User: How can a small helical binder grip a site made largely of loops, where exposed hydrophobic side chains lie among charged ones? The target is a putative bacterial intracellular protease/amidase.

Target: MKMIKKGMMVLACCAIFSSVNTANAQTLKSNQMKKKILFVVTSHDKKGSTGEATGYYLGEVSHAWKVLKEAGYEIDFVSPKGGNPPVDGFDLSDAVNKEFWEDQVDHQKISNSHKPSEIKAEEYLAIYYAGGHGAVWDLPDNQEIAAIASKIYENNGVVSAVCHGPAGLVNIRLSNGKFLIDGKKVSGFTNEEETAVKLEKVVPFLLEDLLKERGGIYEKSGPWQEHVVTDQRLVTGQNPQSAKAVGEGVKKALENL

Starting binder: QRKYDYSEADRQLAVAHIRSLRRALAAGDPNDAASRFVEDQLRSSLEFARENLPPEFVEEALA

Computed backbone of the complex, before any changes:
Amino acid sequence: MKMIKKGMMVLACCAIFSSVNTANAQTLKSNQMKKKILFVVTSHDKKGSTGEATGYYLGEVSHAWKVLKEAGYEIDFVSPKGGNPPVDGFDLSDAVNKEFWEDQVDHQKISNSHKPSEIKAEEYLAIYYAGGHGAVWDLPDNQEIAAIASKIYENNGVVSAVCHGPAGLVNIRLSNGKFLIDGKKVSGFTNEEETAVKLEKVVPFLLEDLLKERGGIYEKSGPWQEHVVTDQRLVTGQNPQSAKAVGEGVKKALENL
Amino acid sequence: QRKYDYSEADRQLAVAHIRSLRRALAAGDPNDAASRFVEDQLRSSLEFARENLPPEFVEEALA
């Protein structure tokens, strides 16, 4: 009776350890598959009729990337055309820009960005829309990326954007047919900032106005001042100066999931 | 030298950035905050280019 009881308790402990190990392996595998963040960058290379170059703003990628990479997230990149999207704000005197550009793995990833059709939304815990003026031309009407963002959000993920990146949010619809941003606090590049850079007559729309038109509760600070808004799992920032803080807001939102 | 291992494409991006900042500065009001921001970026980008790029790229960016 003592030997059978000890032997059954050892077998029960082995069965319990086996069941616990199987559950732990499934949990670890699920967590590893969900430790990824998707960055969206514009493929658009010209500022309308001006002919001036545009692209994704390098600092808005690098500063968010550094926060999230240091937190242990893997980052993938998507652009409307895939491949090597145009870069703007190419300032390697910024040490974080330099670190990103010299990172052989992640520099290769952004230079070989995914097409939207290659993205499996269930692999990502968050989506982050970097800005650059190009974003207002090709992100609003990209239905494939909007559907990816909607799936990430409805799967308890984080949606985020900075500067002109919120142009990618304006047509995201949830399964209930409502716009994602309707009734939520949001920020983005201000009309005052657009006027200050003399592009208010060049962009196809004013981002501040369109965010409000979609039912967003728009918030801002003064020009070139850091401003980040979190409303549930939506994290948005006003300008390039806000990019690091958006990365930190995404990190915080993911830690609270 | 190894400190100059930036690709030709990277060097052309750096030149294009400096030229864009110079155009933006020339078009702006020198007393506003946006023009001061562009001026600061231009100074930093030129310092980087002088330290890290062949001199002909700096000359091209300033042409």

Expert: It has to cover the hydrophobic groups while leaving the charges with water or a partner. All structures and binding outcomes here are computed, not measured. Each step is compared with the reference, the best design so far.

User: In binder helix 1, Leu13 rests on target Val87 and Phe90, and His17 on target Gly89, Phe90 and Asp91. Any binding benefit from Leu13Tyr/His17Val?

Expert: None; it is a large predicted liability. No reliable pose emerges. The fit around target Phe90 may be spoiled, but neither substitution can be singled out.

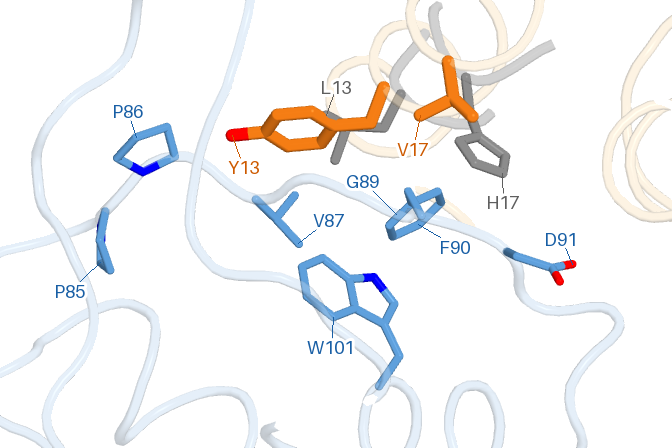
Leu13Tyr/His17Val near target Val87, Phe90 and Asp91, with old side chains gray, new ones orange and target residues blue. Here and below, any dashes link polar atoms that lie close in one sampled model; some don't hold up in repeat predictions, and the text doesn't count them.

User: Binder loop residue Tyr6 touches target Leu92 and hydrogen-bonds to Glu102, while binder Gln41 grazes target Tyr57 and Asp91. Does Tyr6Glu/Gln41Met outperform the reference?

Expert: No, it is predicted to underperform badly. Met41 still only grazes those neighbors, and Glu6 holds no contact. Replacing the ring with an acid near target Glu102 is the likelier cause.

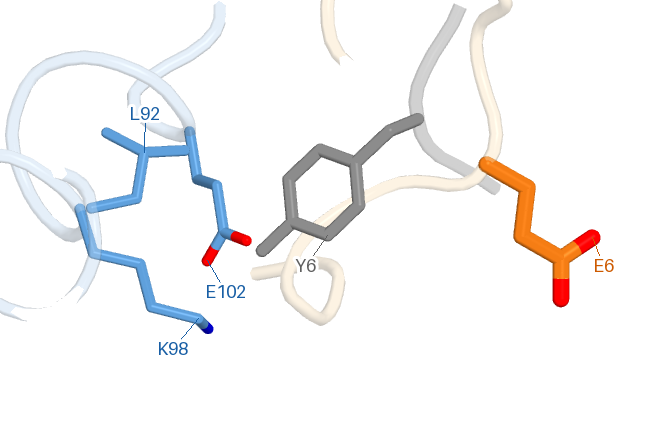
Tyr6Glu near target Leu92, Lys98 and Glu102.

User: Phe48, in binder helix 2, lies against target Leu92 and Ser93. How would you classify Leu13Trp/Phe48Asp, which also replaces the leucine on target Val87 and Phe90?

Expert: Predicted binding is greatly decreased. The pose changes, with Trp13 on target Thr195 and Ala196, and Asp48 paired with target Lys198. These contacts apparently cannot replace the original hydrophobic ones.

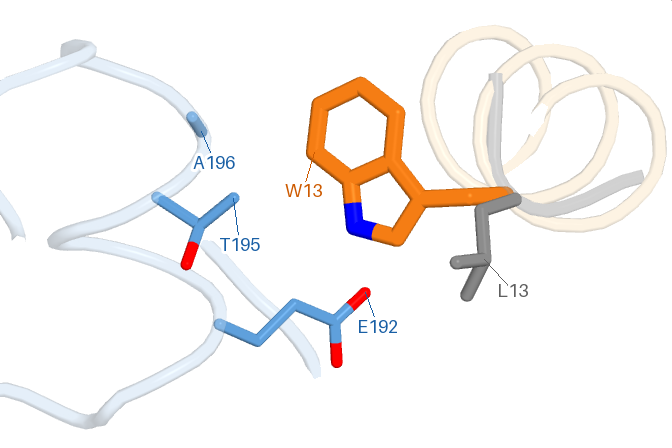
Leu13Trp near target Thr195 and Ala196, with the old binder laid onto the new pose.

User: With only Leu13Arg at that Val87 and Phe90 patch, would the binder hold on more firmly?

Expert: No, about as firmly in the prediction. Arg13 keeps both contacts, probably through its hydrocarbon stem, though binder Ala14 loses touch with target Phe90. Leucine stays.

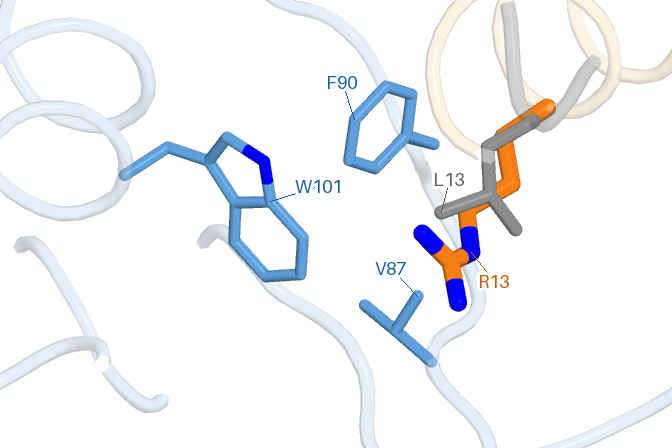
Leu13Arg beside target Val87, Phe90 and Trp101.

User: Ser44, in binder helix 2, just brushes target Ser93. Should Ser44Gly go forward?

Expert: Yes; it boosts predicted binding and enters the reference. Gly44 brushes Ser93 just as lightly, so the contacts do not explain the gain.

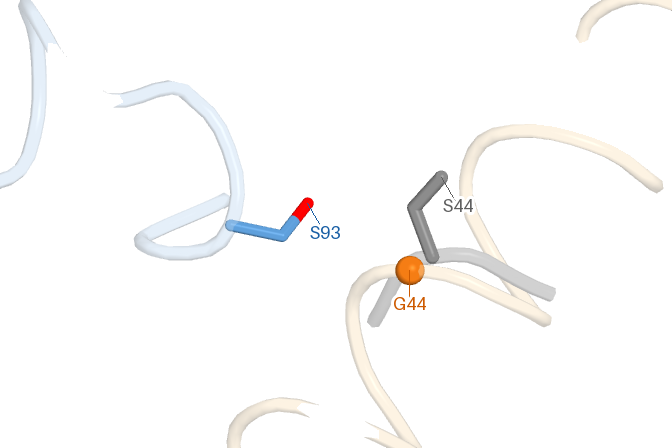
Ser44Gly beside target Ser93.

User: In this reference, Gln41 on the same helix hydrogen-bonds to target Tyr57. Would Gln41Arg hurt?

Expert: No real effect is predicted. Arg41 exchanges that bond for a salt bridge to target Asp91 and a hydrogen bond to Ser93. The cost of stripping water from these groups may offset the gain. Glutamine stays.

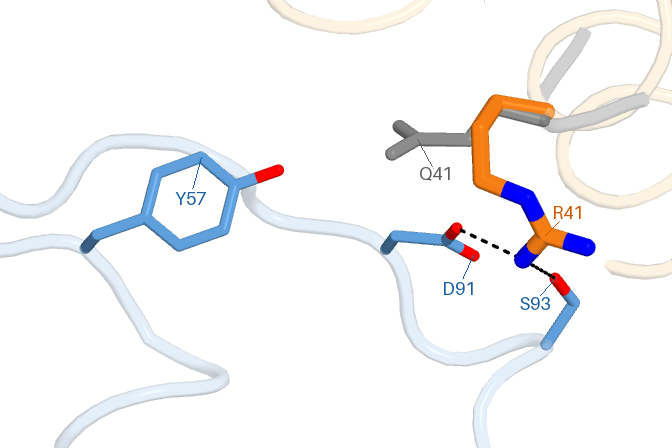
Gln41Arg among target Tyr57, Asp91 and Ser93.

User: Binder Leu13 still covers target Val87 and Phe90, and Phe48 now reaches target Lys98 as well as Leu92 and Ser93. Any benefit from Leu13Glu/Phe48Ser?

Expert: None; modelled binding is far worse, with no dependable pose. An acid and a small polar group probably cover these hydrophobic patches poorly.

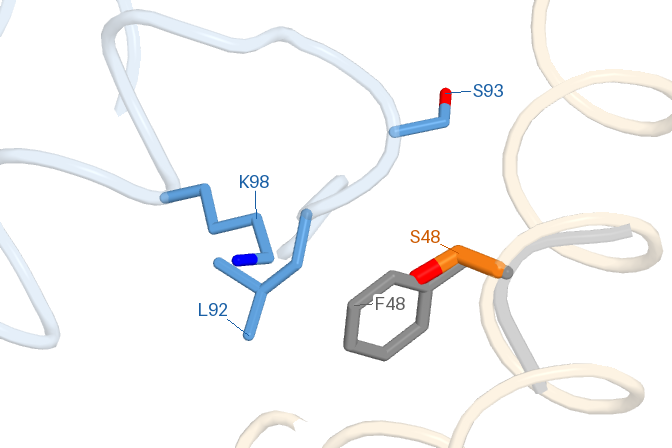
Phe48Ser near target Leu92, Ser93 and Lys98, with the variant laid onto the earlier pose.

User: Ala34, in binder helix 2, scarcely reaches target Trp224. Is it fair to say Ala34Tyr outperforms the reference?

Expert: Yes, it is predicted to, and it joins Gly44 in the reference. Tyr34 settles against target Val197 and Trp224, although binder Phe48 loses target Lys98. The ring likely covers hydrophobic surface beyond a methyl group's reach.

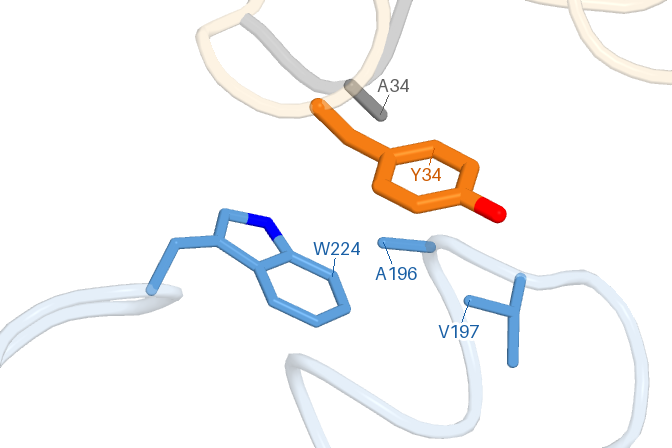
Ala34Tyr beside target Ala196, Val197 and Trp224.

User: Binder Ala14 and His17 share target Phe90, with the histidine also on Gly89 and Asp91. Is binding increased, decreased or unchanged by Ala14Arg/His17Leu?

Expert: Sharply decreased in the prediction, with no convincing pose. Arginine may crowd Phe90 where alanine fits, though this pair alone cannot assign blame.

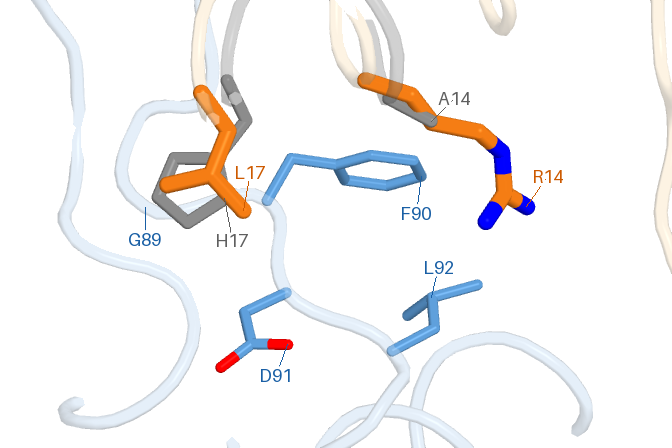
Ala14Arg/His17Leu near target Gly89, Phe90 and Asp91.

User: In the binder's opening loop, Tyr4 leans on target Glu102, while Tyr6 bonds to it and touches target Leu92. Would Tyr4Leu/Tyr6Asn hold more firmly?

Expert: No, it is expected to hold far less firmly. Neither new residue keeps a stable contact, though binder Phe48 regains target Lys98. The shorter side chains probably lack the tyrosines' reach.

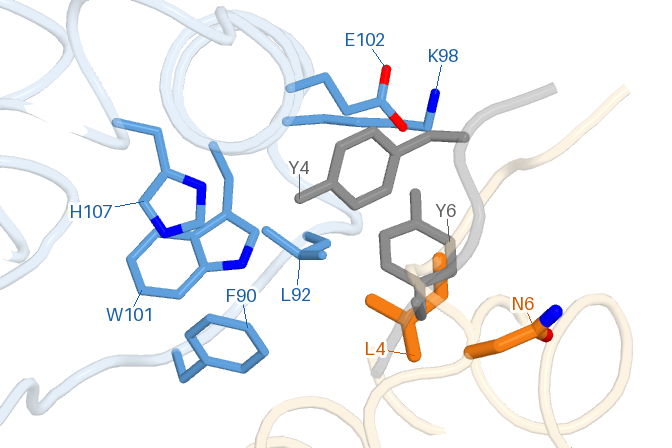
Tyr4Leu/Tyr6Asn near target Leu92, Trp101 and Glu102.

User: Ser35, in binder helix 2, has no lasting target contact. Should Ser35Met go into affinity maturation?

Expert: Optional; predicted binding seems unaffected, and serine stays. Met35 finds no partner either, and a new contact between binder Gln41 and target Asp91 brings no evident benefit.

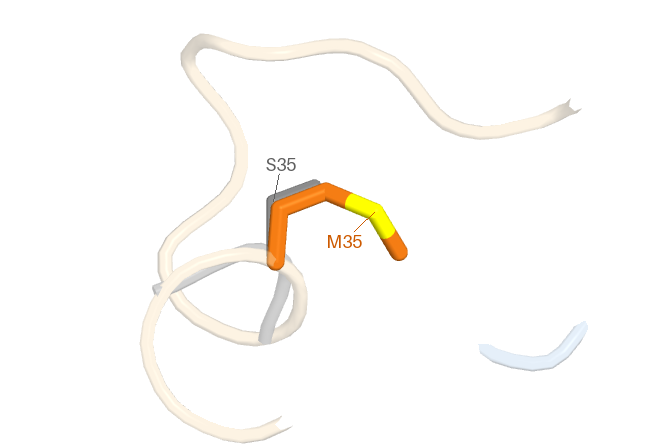
Ser35Met, with no target residue close enough to draw.

User: Would His17Leu alone hurt, given that histidine's place on target Gly89, Phe90 and Asp91?

Expert: No real effect is expected, so histidine stays. Leu17 keeps Phe90 and Asp91 but not Gly89, and binder Ala14 slips off Phe90. This suggests that Ala14Arg/His17Leu suffers from the arginine, alone or in combination.

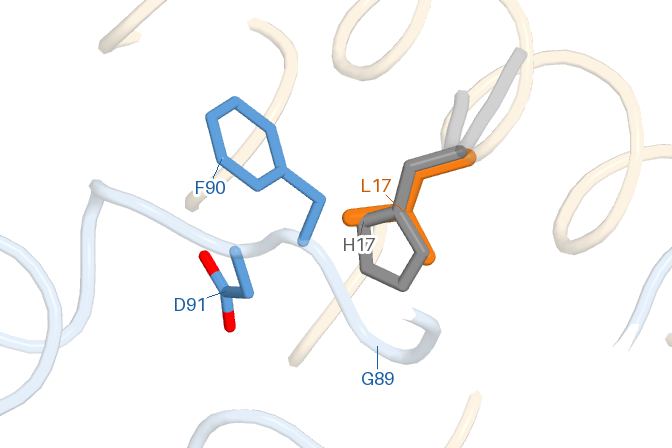
His17Leu beside target Gly89, Phe90 and Asp91.

User: Arg2, in the binder's opening loop, does not steadily touch the target. Any benefit from Arg2Ala?

Expert: No predicted benefit, no harm. Ala2 also stays off the interface, which probably explains it. The reference is unchanged.

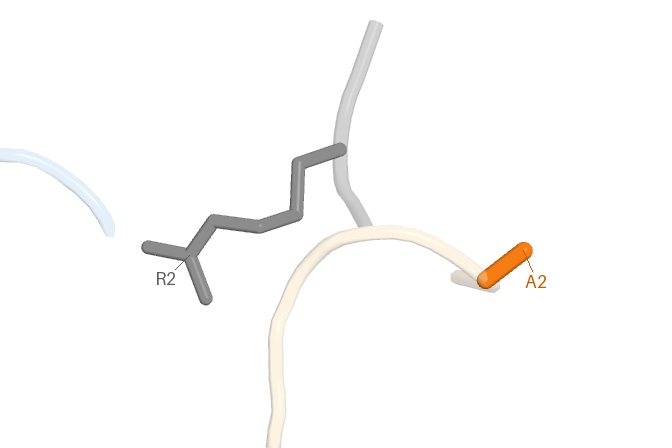
Arg2Ala, with the old binder laid onto the new pose and no target residue close enough to draw.

User: Binder Asp29, in a loop, and Phe57, in helix 3, also lack stable target contacts. Does Asp29Ser/Phe57Tyr outperform the reference?

Expert: Yes, in predicted binding, and both are carried forward. Ser29 skims target Ala196, while the binder's Tyr57 has no steady partner. The backbones of binder Ala27 and Gly28 now hydrogen-bond to target Lys198, and binder Asn31 meets target Ala196. Serine may let the loop settle closer, but neither substitution is tested alone.

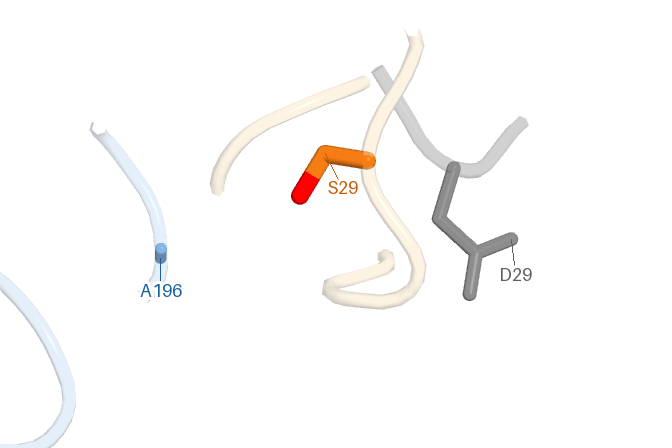
Asp29Ser beside target Ala196.

User: Binder Leu13 now touches target Val87, Phe90 and Trp101, and Asn31 touches target Ala196 and Pro223. How would you classify Leu13Met/Asn31Tyr?

Expert: Computed binding is essentially unchanged, so neither is kept. Met13 retains leucine's partners, Tyr31 trades target Pro223 for Glu192, and binder Asp10 gains target Phe90. Methionine seems a reasonable hydrophobic stand-in.

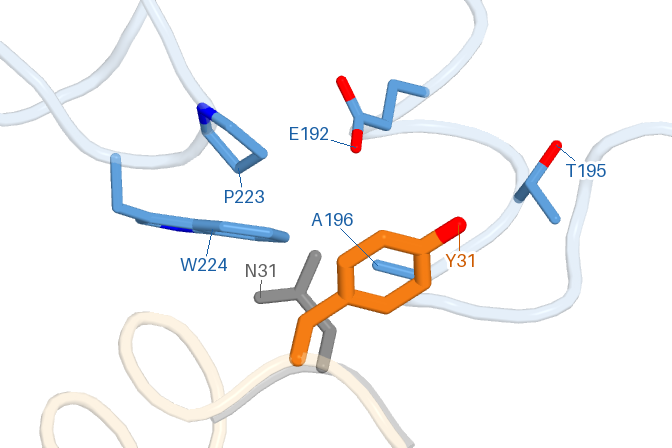
Asn31Tyr near target Glu192, Ala196 and Pro223.

User: Arg23, in binder helix 1, forms a salt bridge with target Glu52, and Phe48 sits on target Leu92 and Ser93. Would Arg23His/Phe48Pro grip more firmly?

Expert: No, far less firmly, as modelled. His23 hardly reaches Glu52, and binder Gly28 and Asn31 lose their contacts, though Asp10 gains target Phe90. Pro48 keeps phenylalanine's neighbors but may strain helix 2. That strain and the lost salt bridge could both contribute.

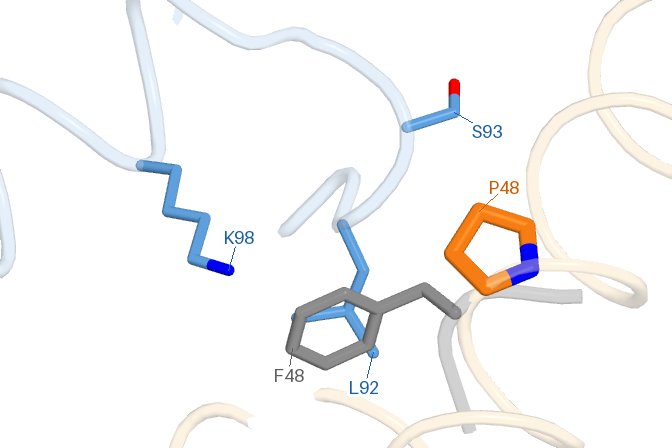
Phe48Pro near target Leu92, Ser93 and Lys98.

User: Which design is best overall?

Expert: The Asp29Ser/Ala34Tyr/Ser44Gly/Phe57Tyr variant, which has a confidently modelled interface and is predicted to bind far better than the start.

Its sequence: QRKYDYSEADRQLAVAHIRSLRRALAAGSPNDAYSRFVEDQLRGSLEFARENLPPEYVEEALA

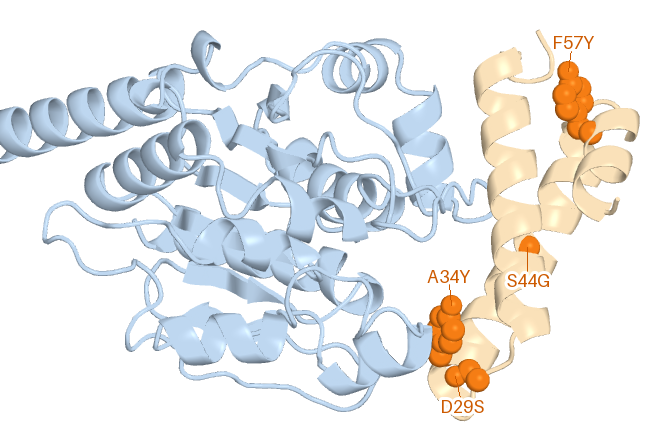
The final complex, with the target pale blue, the binder pale orange and side chains that differ from the start as orange spheres.

User: What does this target want from a binder?

Expert: The predictions favor covering two hydrophobic regions. Around target Val87, Phe90 and Leu92, they favor aromatic rings at binder positions 6 and 48, a small residue at 14, an aliphatic stretch at 13 (leucine, methionine or even arginine), and histidine or leucine at 17. The evidence for 6, 14 and 48 comes from paired substitutions. At target Val197 and Trp224, they favor tyrosine at binder position 34, with binder Ala33 and Phe37 also covering that tryptophan.

Polar contacts complete the favored interface: binder Tyr6 to target Glu102, Asp10 to target Trp101, Arg23 to target Glu52, Gln41 to target Tyr57, Ser45 to target Asp91, and the Ala27 and Gly28 backbones to target Lys198. Glycine is favored over serine at 44, for no clear reason.

The predictions disfavor combinations that remove the binder's Tyr6, put arginine at 14, place an aromatic ring or acid at 13, or replace Phe48 with a small polar residue or proline.